# Mutating a minibinder against a bacterial peptidase domain

The target was a bacterial peptidase S24/S26A/S26B/S26C domain-containing protein.

Target sequence: MLNRAVKAARQVGQQMQDVISIPILGRIVAGEPIPVFPSDFSSADYTVEIARSLLPARERPEELFALEVQGDSMIDAMVNDGDTVILRRAQEANNGEMVAVWLDDRDETTLKYFYKEKDRIRLQPANPTMGPIYVENPASLRIMGKVVMVIRQVKSVAA

Starting binder: QRPSSRNARLRIAVASMSIFRARGLLSALVRAPDGNEFELFPPNLRRRGDDDDDDDEADELERELEREFGLQ

In silico complex, binder last:
Amino acid sequence: MLNRAVKAARQVGQQMQDVISIPILGRIVAGEPIPVFPSDFSSADYTVEIARSLLPARERPEELFALEVQGDSMIDAMVNDGDTVILRRAQEANNGEMVAVWLDDRDETTLKYFYKEKDRIRLQPANPTMGPIYVENPASLRIMGKVVMVIRQVKSVAA
Amino acid sequence: QRPSSRNARLRIAVASMSIFRARGLLSALVRAPDGNEFELFPPNLRRRGDDDDDDDEADELERELEREFGLQ
Repeated sequence: MLNRAVKAARQVGQQMQDVISIPILGRIVAGEPIPVFPSDFSSADYTVEIARSLLPARERPEELFALEVQGDSMIDAMVNDGDTVILRRAQEANNGEMVAVWLDDRDETTLKYFYKEKDRIRLQPANPTMGPIYVENPASLRIMGKVVMVIRQVKSVAA
Repeated sequence: QRPSSRNARLRIAVASMSIFRARGLLSALVRAPDGNEFELFPPNLRRRGDDDDDDDEADELERELEREFGLQ
């Protein structure tokens, strides 16, 4: 039993499932500005349709949005380039939560761990080649949401 | 027909699922009815530091998945 350690029982077979539709609102990139919300991604062609039961029961579908990850700032947190993250809209976060934030003074969005320190906010990457971003003026930072699920497509079947 | 560029639409219903748990981290491999496959990871939280009660959220999601999809 190696590194993926514990494997629960498999279920094959289906019942009708409640599927919700979550809009993909844009991309999130370390170090570069990208189109912000709202964007052209609000159309039906830019969605995550996902079985509701795959998300924690506390999540309310109307509070969710998704972003496409571009870059590797959170690679050590199991978030890879090309992944889709589902987020709950939020204006505040607890220490150690993974958040999408907008930085006004850099005109960019980024995905980081959030820590509130005595005189500043520390945005911590999960990549050993990158250092933290310190935000001393909280008015220059806007939390857009907290990550609730990371989705990675590992097999794509062409139509 | 050109394939979609990445992540334009994802459709994640469950035909089968495998759940993996290691050191408190939960992940699932989901096969959709159309044959696409996805890995799902709840976020890897870096603990608020008071105690280990937050492990209950991953346990709760795992129990919900086991109940909903008939896993033991």

All structures were computed, and every outcome reflects a model's rating of the predicted interface rather than a measurement.

## Round 1: R9Y, V14G, F41D

R9Y, V14G and F41D ranked far lower than the starting design, and the variant could not be placed reliably. Binder F41 had rested against target M78, V150 and R152, and binder V14 against target L54. Putting a charge on the first, largely nonpolar patch and vacating the second could both have hurt.

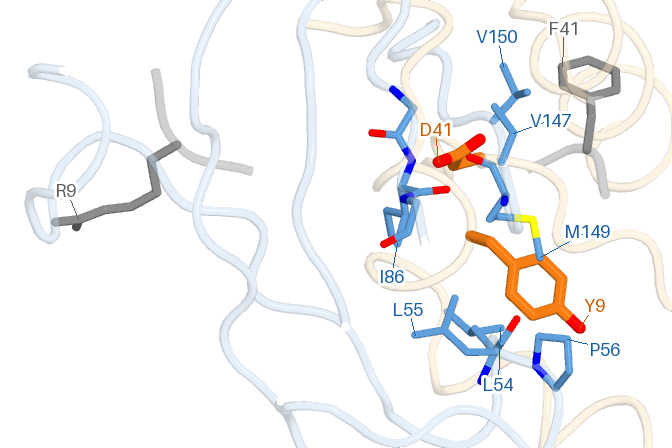
R9Y and F41D overlaid on the earlier pose, with old side chains gray, new ones orange and target residues, including M149 and V150, blue. Dashes in these pictures mark polar contacts in a single prediction; a bond that most other predictions lack is treated as absent in the text.

## Round 2: N7R, E64I

N7R with E64I ranked about level with the start, which remained the incumbent. In a shifted pose, binder position 7 exchanged hydrogen bonds to target G82 and T84 for backbone pairing with T47. Binder E64 had only grazed the target, and isoleucine found no lasting contact.

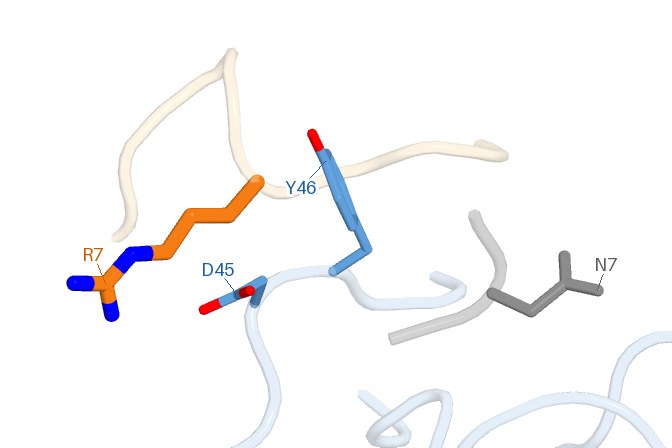
N7R near target D45 and Y46, with the old binder overlaid on the new pose.

## Round 3: N36L, F69N

The ranking hardly moved with N36L and F69N. Leucine gave up hydrogen bonds to target Q153 and V157, and binder position 69 left target S53. The pose shifted, and new packing of binder P43 against target M98 and V150 may have compensated.

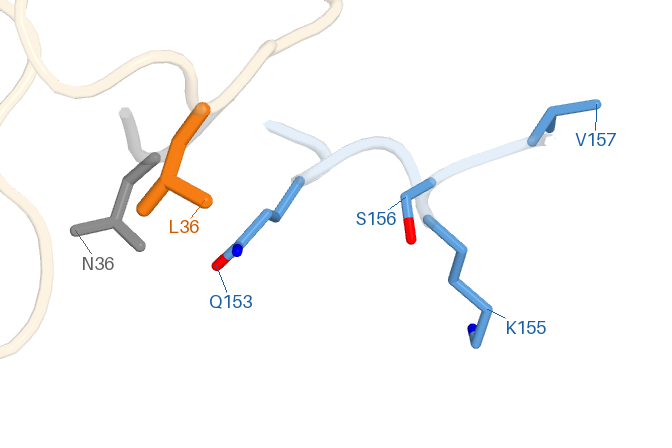
N36L beside target Q153, K155 and V157.

## Round 4: L10G, V14I

L10G and V14I ranked lower. Binder L10 had paired with the backbone of target T47 and E49 while covering V48 and T84; in the shifted pose, glycine barely reached that strand. Isoleucine still met target L54, though the hydrogen bond to Q17 disappeared. A flexible glycine within a strand seemed the likelier cost.

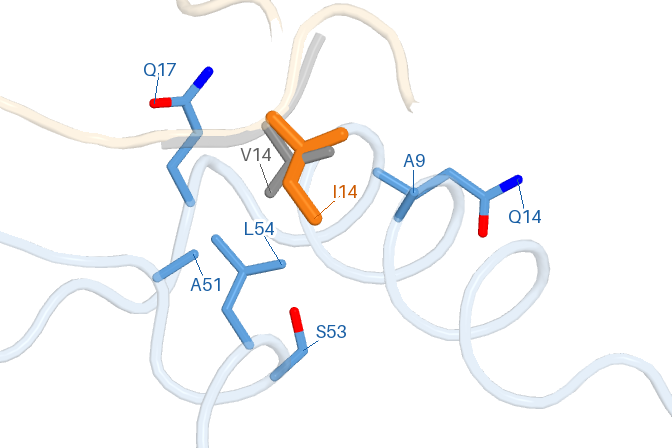
V14I with target Q17, S53 and L54.

## Round 5: F41Y, E64R, F69Y

F41Y, E64R and F69Y ranked higher and together became the incumbent. Binder Y41 kept its contact with target M78 and backbone pairing with V150, adding a hydrogen bond to R152. On the binder's helix, R64 hydrogen-bonded to the backbone of target S53 and L55, where glutamate had hardly engaged. Binder Y69 added a hydrogen bond to target S53 and packing against V12.

Each new side chain offered a hydrogen-bond donor its predecessor lacked, a plausible source of the gain, although none was tested alone.

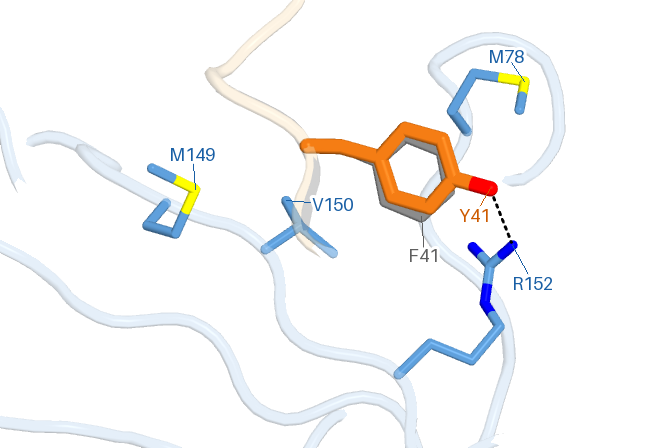
F41Y among target M78, M149, V150 and R152.

## Round 6: R2K, R46K, Y69V

With R2K, R46K and Y69V, the design ranked lower than the new incumbent. Valine lost tyrosine's contacts with target V12 and S53, probably because it is short and lacks a hydroxyl. Binder K2 gained a hydrogen bond to target Y46, while binder position 46 had no stable partner before or after.

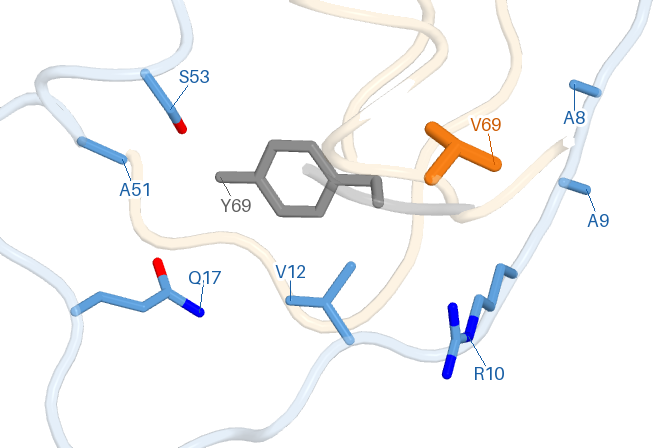
Y69V near target V12 and S53.

## Round 7: A22P, P33V, E37A

A22P, P33V and E37A ranked lower. Binder A37 kept backbone pairing with target V154 but lost glutamate's pairing and packing with K155. The other two positions hardly met the target, although proline may have disturbed the binder's second strand.

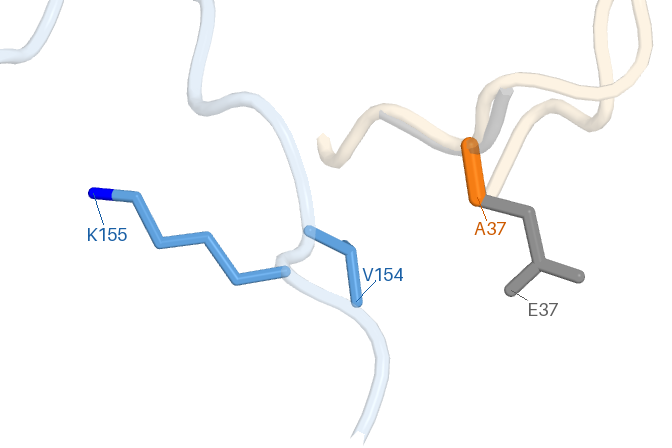
E37A beside target V154 and K155.

## Round 8: R21V, D34I

R21V plus D34I ranked far lower and gave no dependable pose. Binder R21 had only brushed target N3, R4 and A5, as binder D34 had target V157, so the contacts did not explain the drop.

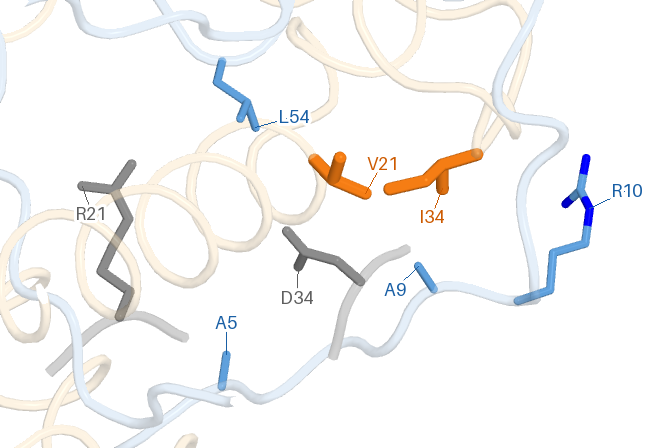
D34I and R21V overlaid on the earlier pose, with target A5, A9, R10 and L54.

## Round 9: L10Y, Y69V

Combining L10Y with Y69V lowered the ranking. Binder Y10 retained target V48 and E49 and reached Q153, but let go of T47 and T84. Binder V69 touched target V12 yet lost S53, whose hydrogen bond with binder R64 also vanished. Both Y69V variants had now fallen, suggesting that the hold on S53 mattered.

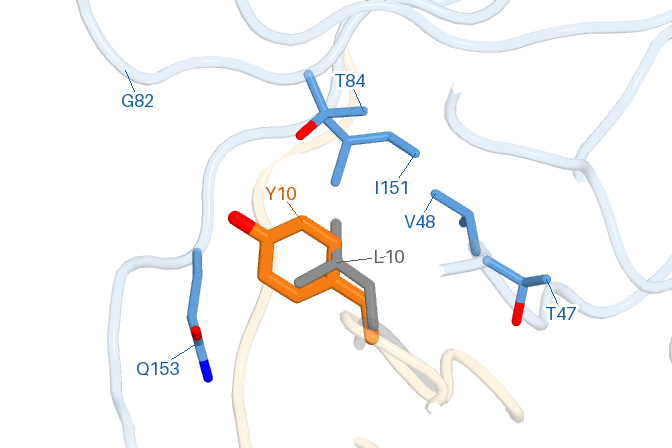
L10Y among target V48, T84 and Q153.

## Round 10: I12T, A15Q, F20R

I12T, A15Q and F20R ranked far lower. Threonine lost isoleucine's packing against target I151 and backbone bond to A51, perhaps being too small and polar for this site. Binder Q15 paired with target Q11 instead of V12, while binder R20 kept phenylalanine's contact with target V6. Their effects could not be separated.

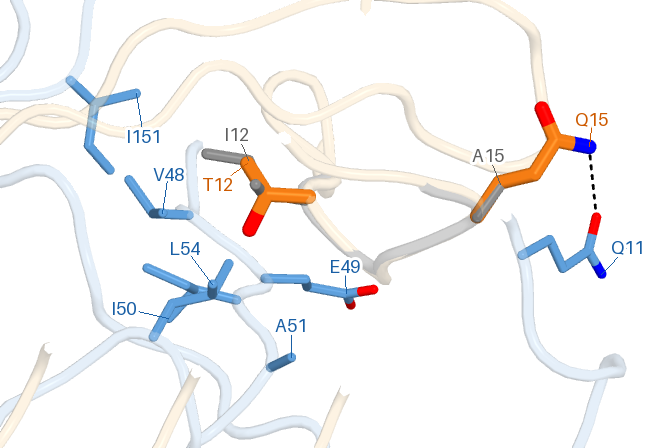
I12T and A15Q with target Q11, I50, A51 and I151.

## Round 11: L10Y, A15S

L10Y and A15S roughly tied with the incumbent and were not kept. Tyrosine again lay against target V48 and Q153, and serine preserved alanine's backbone pairing with target V12. This pointed further toward Y69V as the liability in round 9.

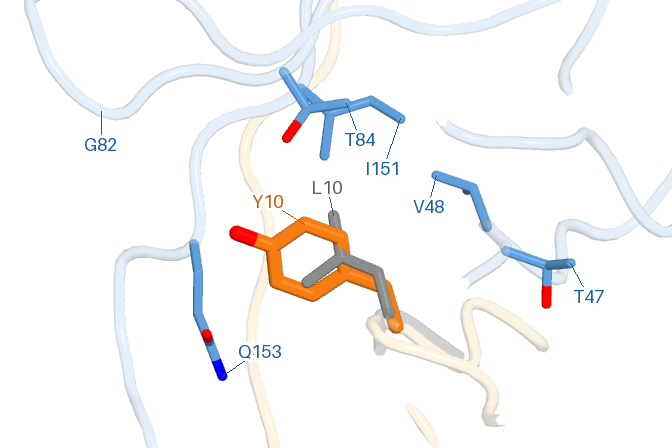
L10Y beside target T47, V48 and Q153.

## Round 12: A13F, A15Q, D34V

A far lower ranking followed A13F, A15Q and D34V, with no trustworthy pose. Binder A15 had paired with target V12, whereas binder A13 and D34 had made only glancing contacts. A15Q and a hydrophobic residue at 34 had each accompanied an earlier large drop, making both suspect.

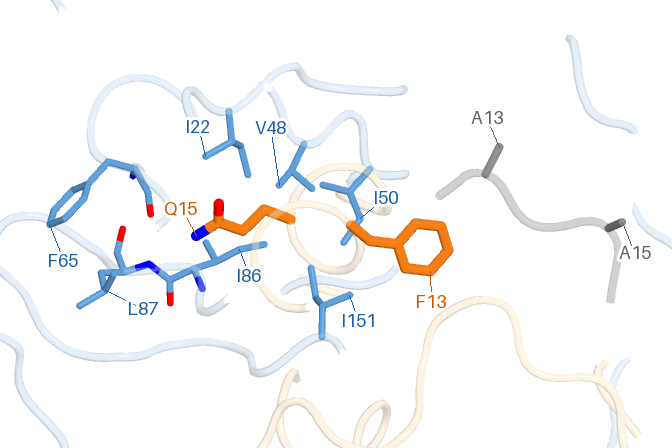
A15Q and A13F overlaid on the earlier pose, with target V48, I50 and I151.

## Round 13: A15G, S18P

A15G with S18P ranked far lower. The pose moved, glycine lost the pairing with target V12, and binder V14 left target Q17 and L54. Proline did touch target M16, but both new residues tend to destabilize strands and may have disrupted this one.

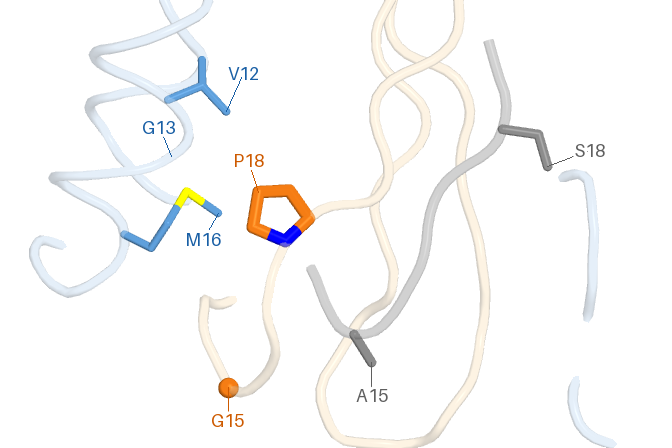
S18P and A15G near target V12, G13 and M16, with the old binder overlaid on the new pose.

## Round 14: L10Y, P42F

L10Y and P42F ranked higher, and both entered the incumbent. Binder P42 had touched target M149 alone; the larger phenylalanine spanned M149 and P56, a nonpolar pair suited to an aromatic ring. Binder Y10 again met target V48 and Q153. The pose shifted, releasing binder A15 and M17 from backbone pairing with target V12 and A9.

Because L10Y had brought no gain in its earlier combinations, P42F was the likelier contributor, though the two may have acted together.

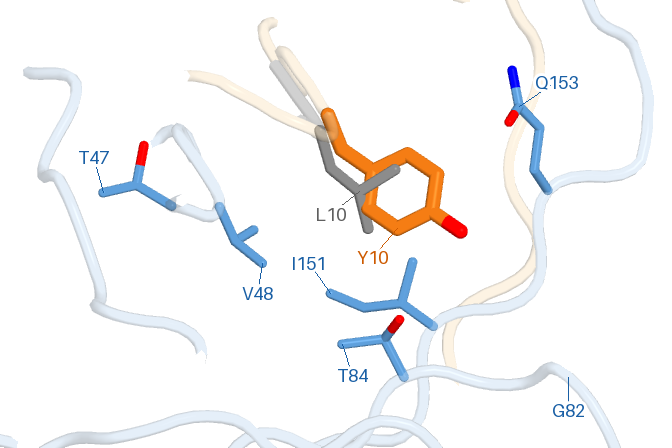
L10Y with target V48, I151 and Q153.

## Round 15: S4R, A22V

S4R and A22V left the ranking essentially unchanged, so the incumbent stood. Binder position 4 stayed off the interface. Valine made less contact with target M78 than alanine had, and binder R23 lost its salt bridge to target D76, apparently at little cost.

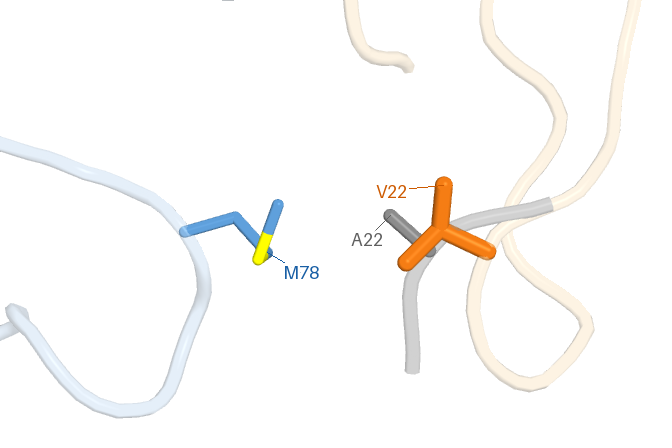
A22V next to target M78.

## Round 16: Y10F, S16A, E60R

Y10F, S16A and E60R ranked on a par with the incumbent. Phenylalanine kept the contacts with target V48, E49 and Q153 and added T84, suggesting that tyrosine's hydroxyl was dispensable here. Neither of the other new residues held a consistent contact.

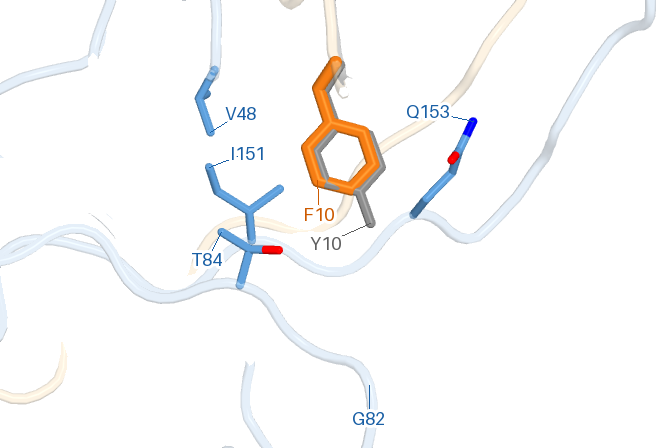
Y10F among target V48, T84 and Q153.

## Round 17: S4R, S16A

S4R with S16A ranked about the same and was not adopted. Neither serine had engaged the target steadily. Arginine did not either, and alanine merely skimmed target R10 and Q11.

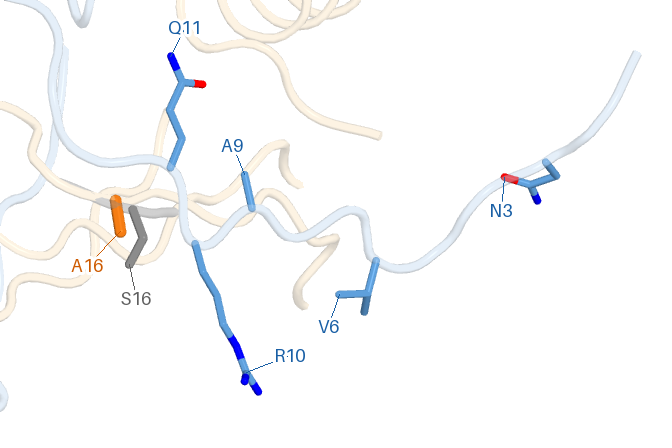
S16A near target R10 and Q11.

## The final design and what the target wants

The best design came from round 14 and carried L10Y, F41Y, P42F, E64R and F69Y. It ranked far higher than the start, with a confidently predicted interface.

Final binder: QRPSSRNARYRIAVASMSIFRARGLLSALVRAPDGNEFELYFPNLRRRGDDDDDDDEADELERRLEREYGLQ

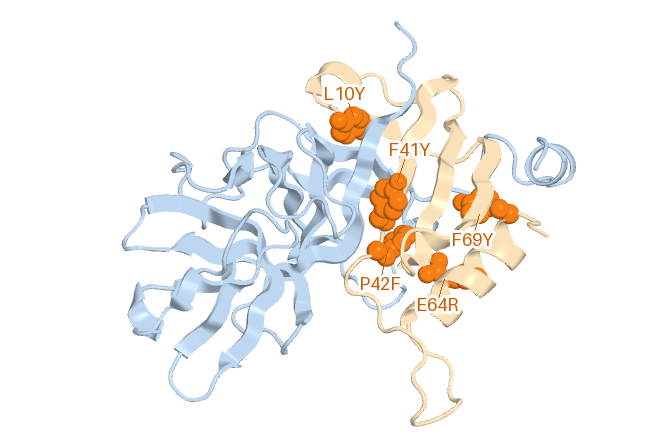
The final complex, with the target pale blue, the binder pale orange and side chains differing from the start as orange spheres.

The predictions favored a binder that paired backbones with two target strands: binder residues 7 to 12 along target T47 to A51, and binder 37 to 41 along target V150 to K155. The first stretch suited a large hydrophobic or aromatic residue at 10, against target V48, and isoleucine at 12, against target I50 and I151. In and beside the second, the preferred design had glutamates at 37 and 39 by target K155 and R152, tyrosine at 41 over target M78 and R152, and phenylalanine at 42 across target P56 and M149. On the binder's helix, the favored combination included long hydrogen-bond donors, R64 and Y69, reaching target S53.

The changes to avoid, all inferred from combined mutations, were glycine or proline in binder strands, aspartate at 41, threonine at 12, alanine at 37 and valine at 69. Glutamine at 15 and hydrophobic replacements for binder D34 also recurred in variants with much poorer predicted binding, for reasons the contacts left unclear.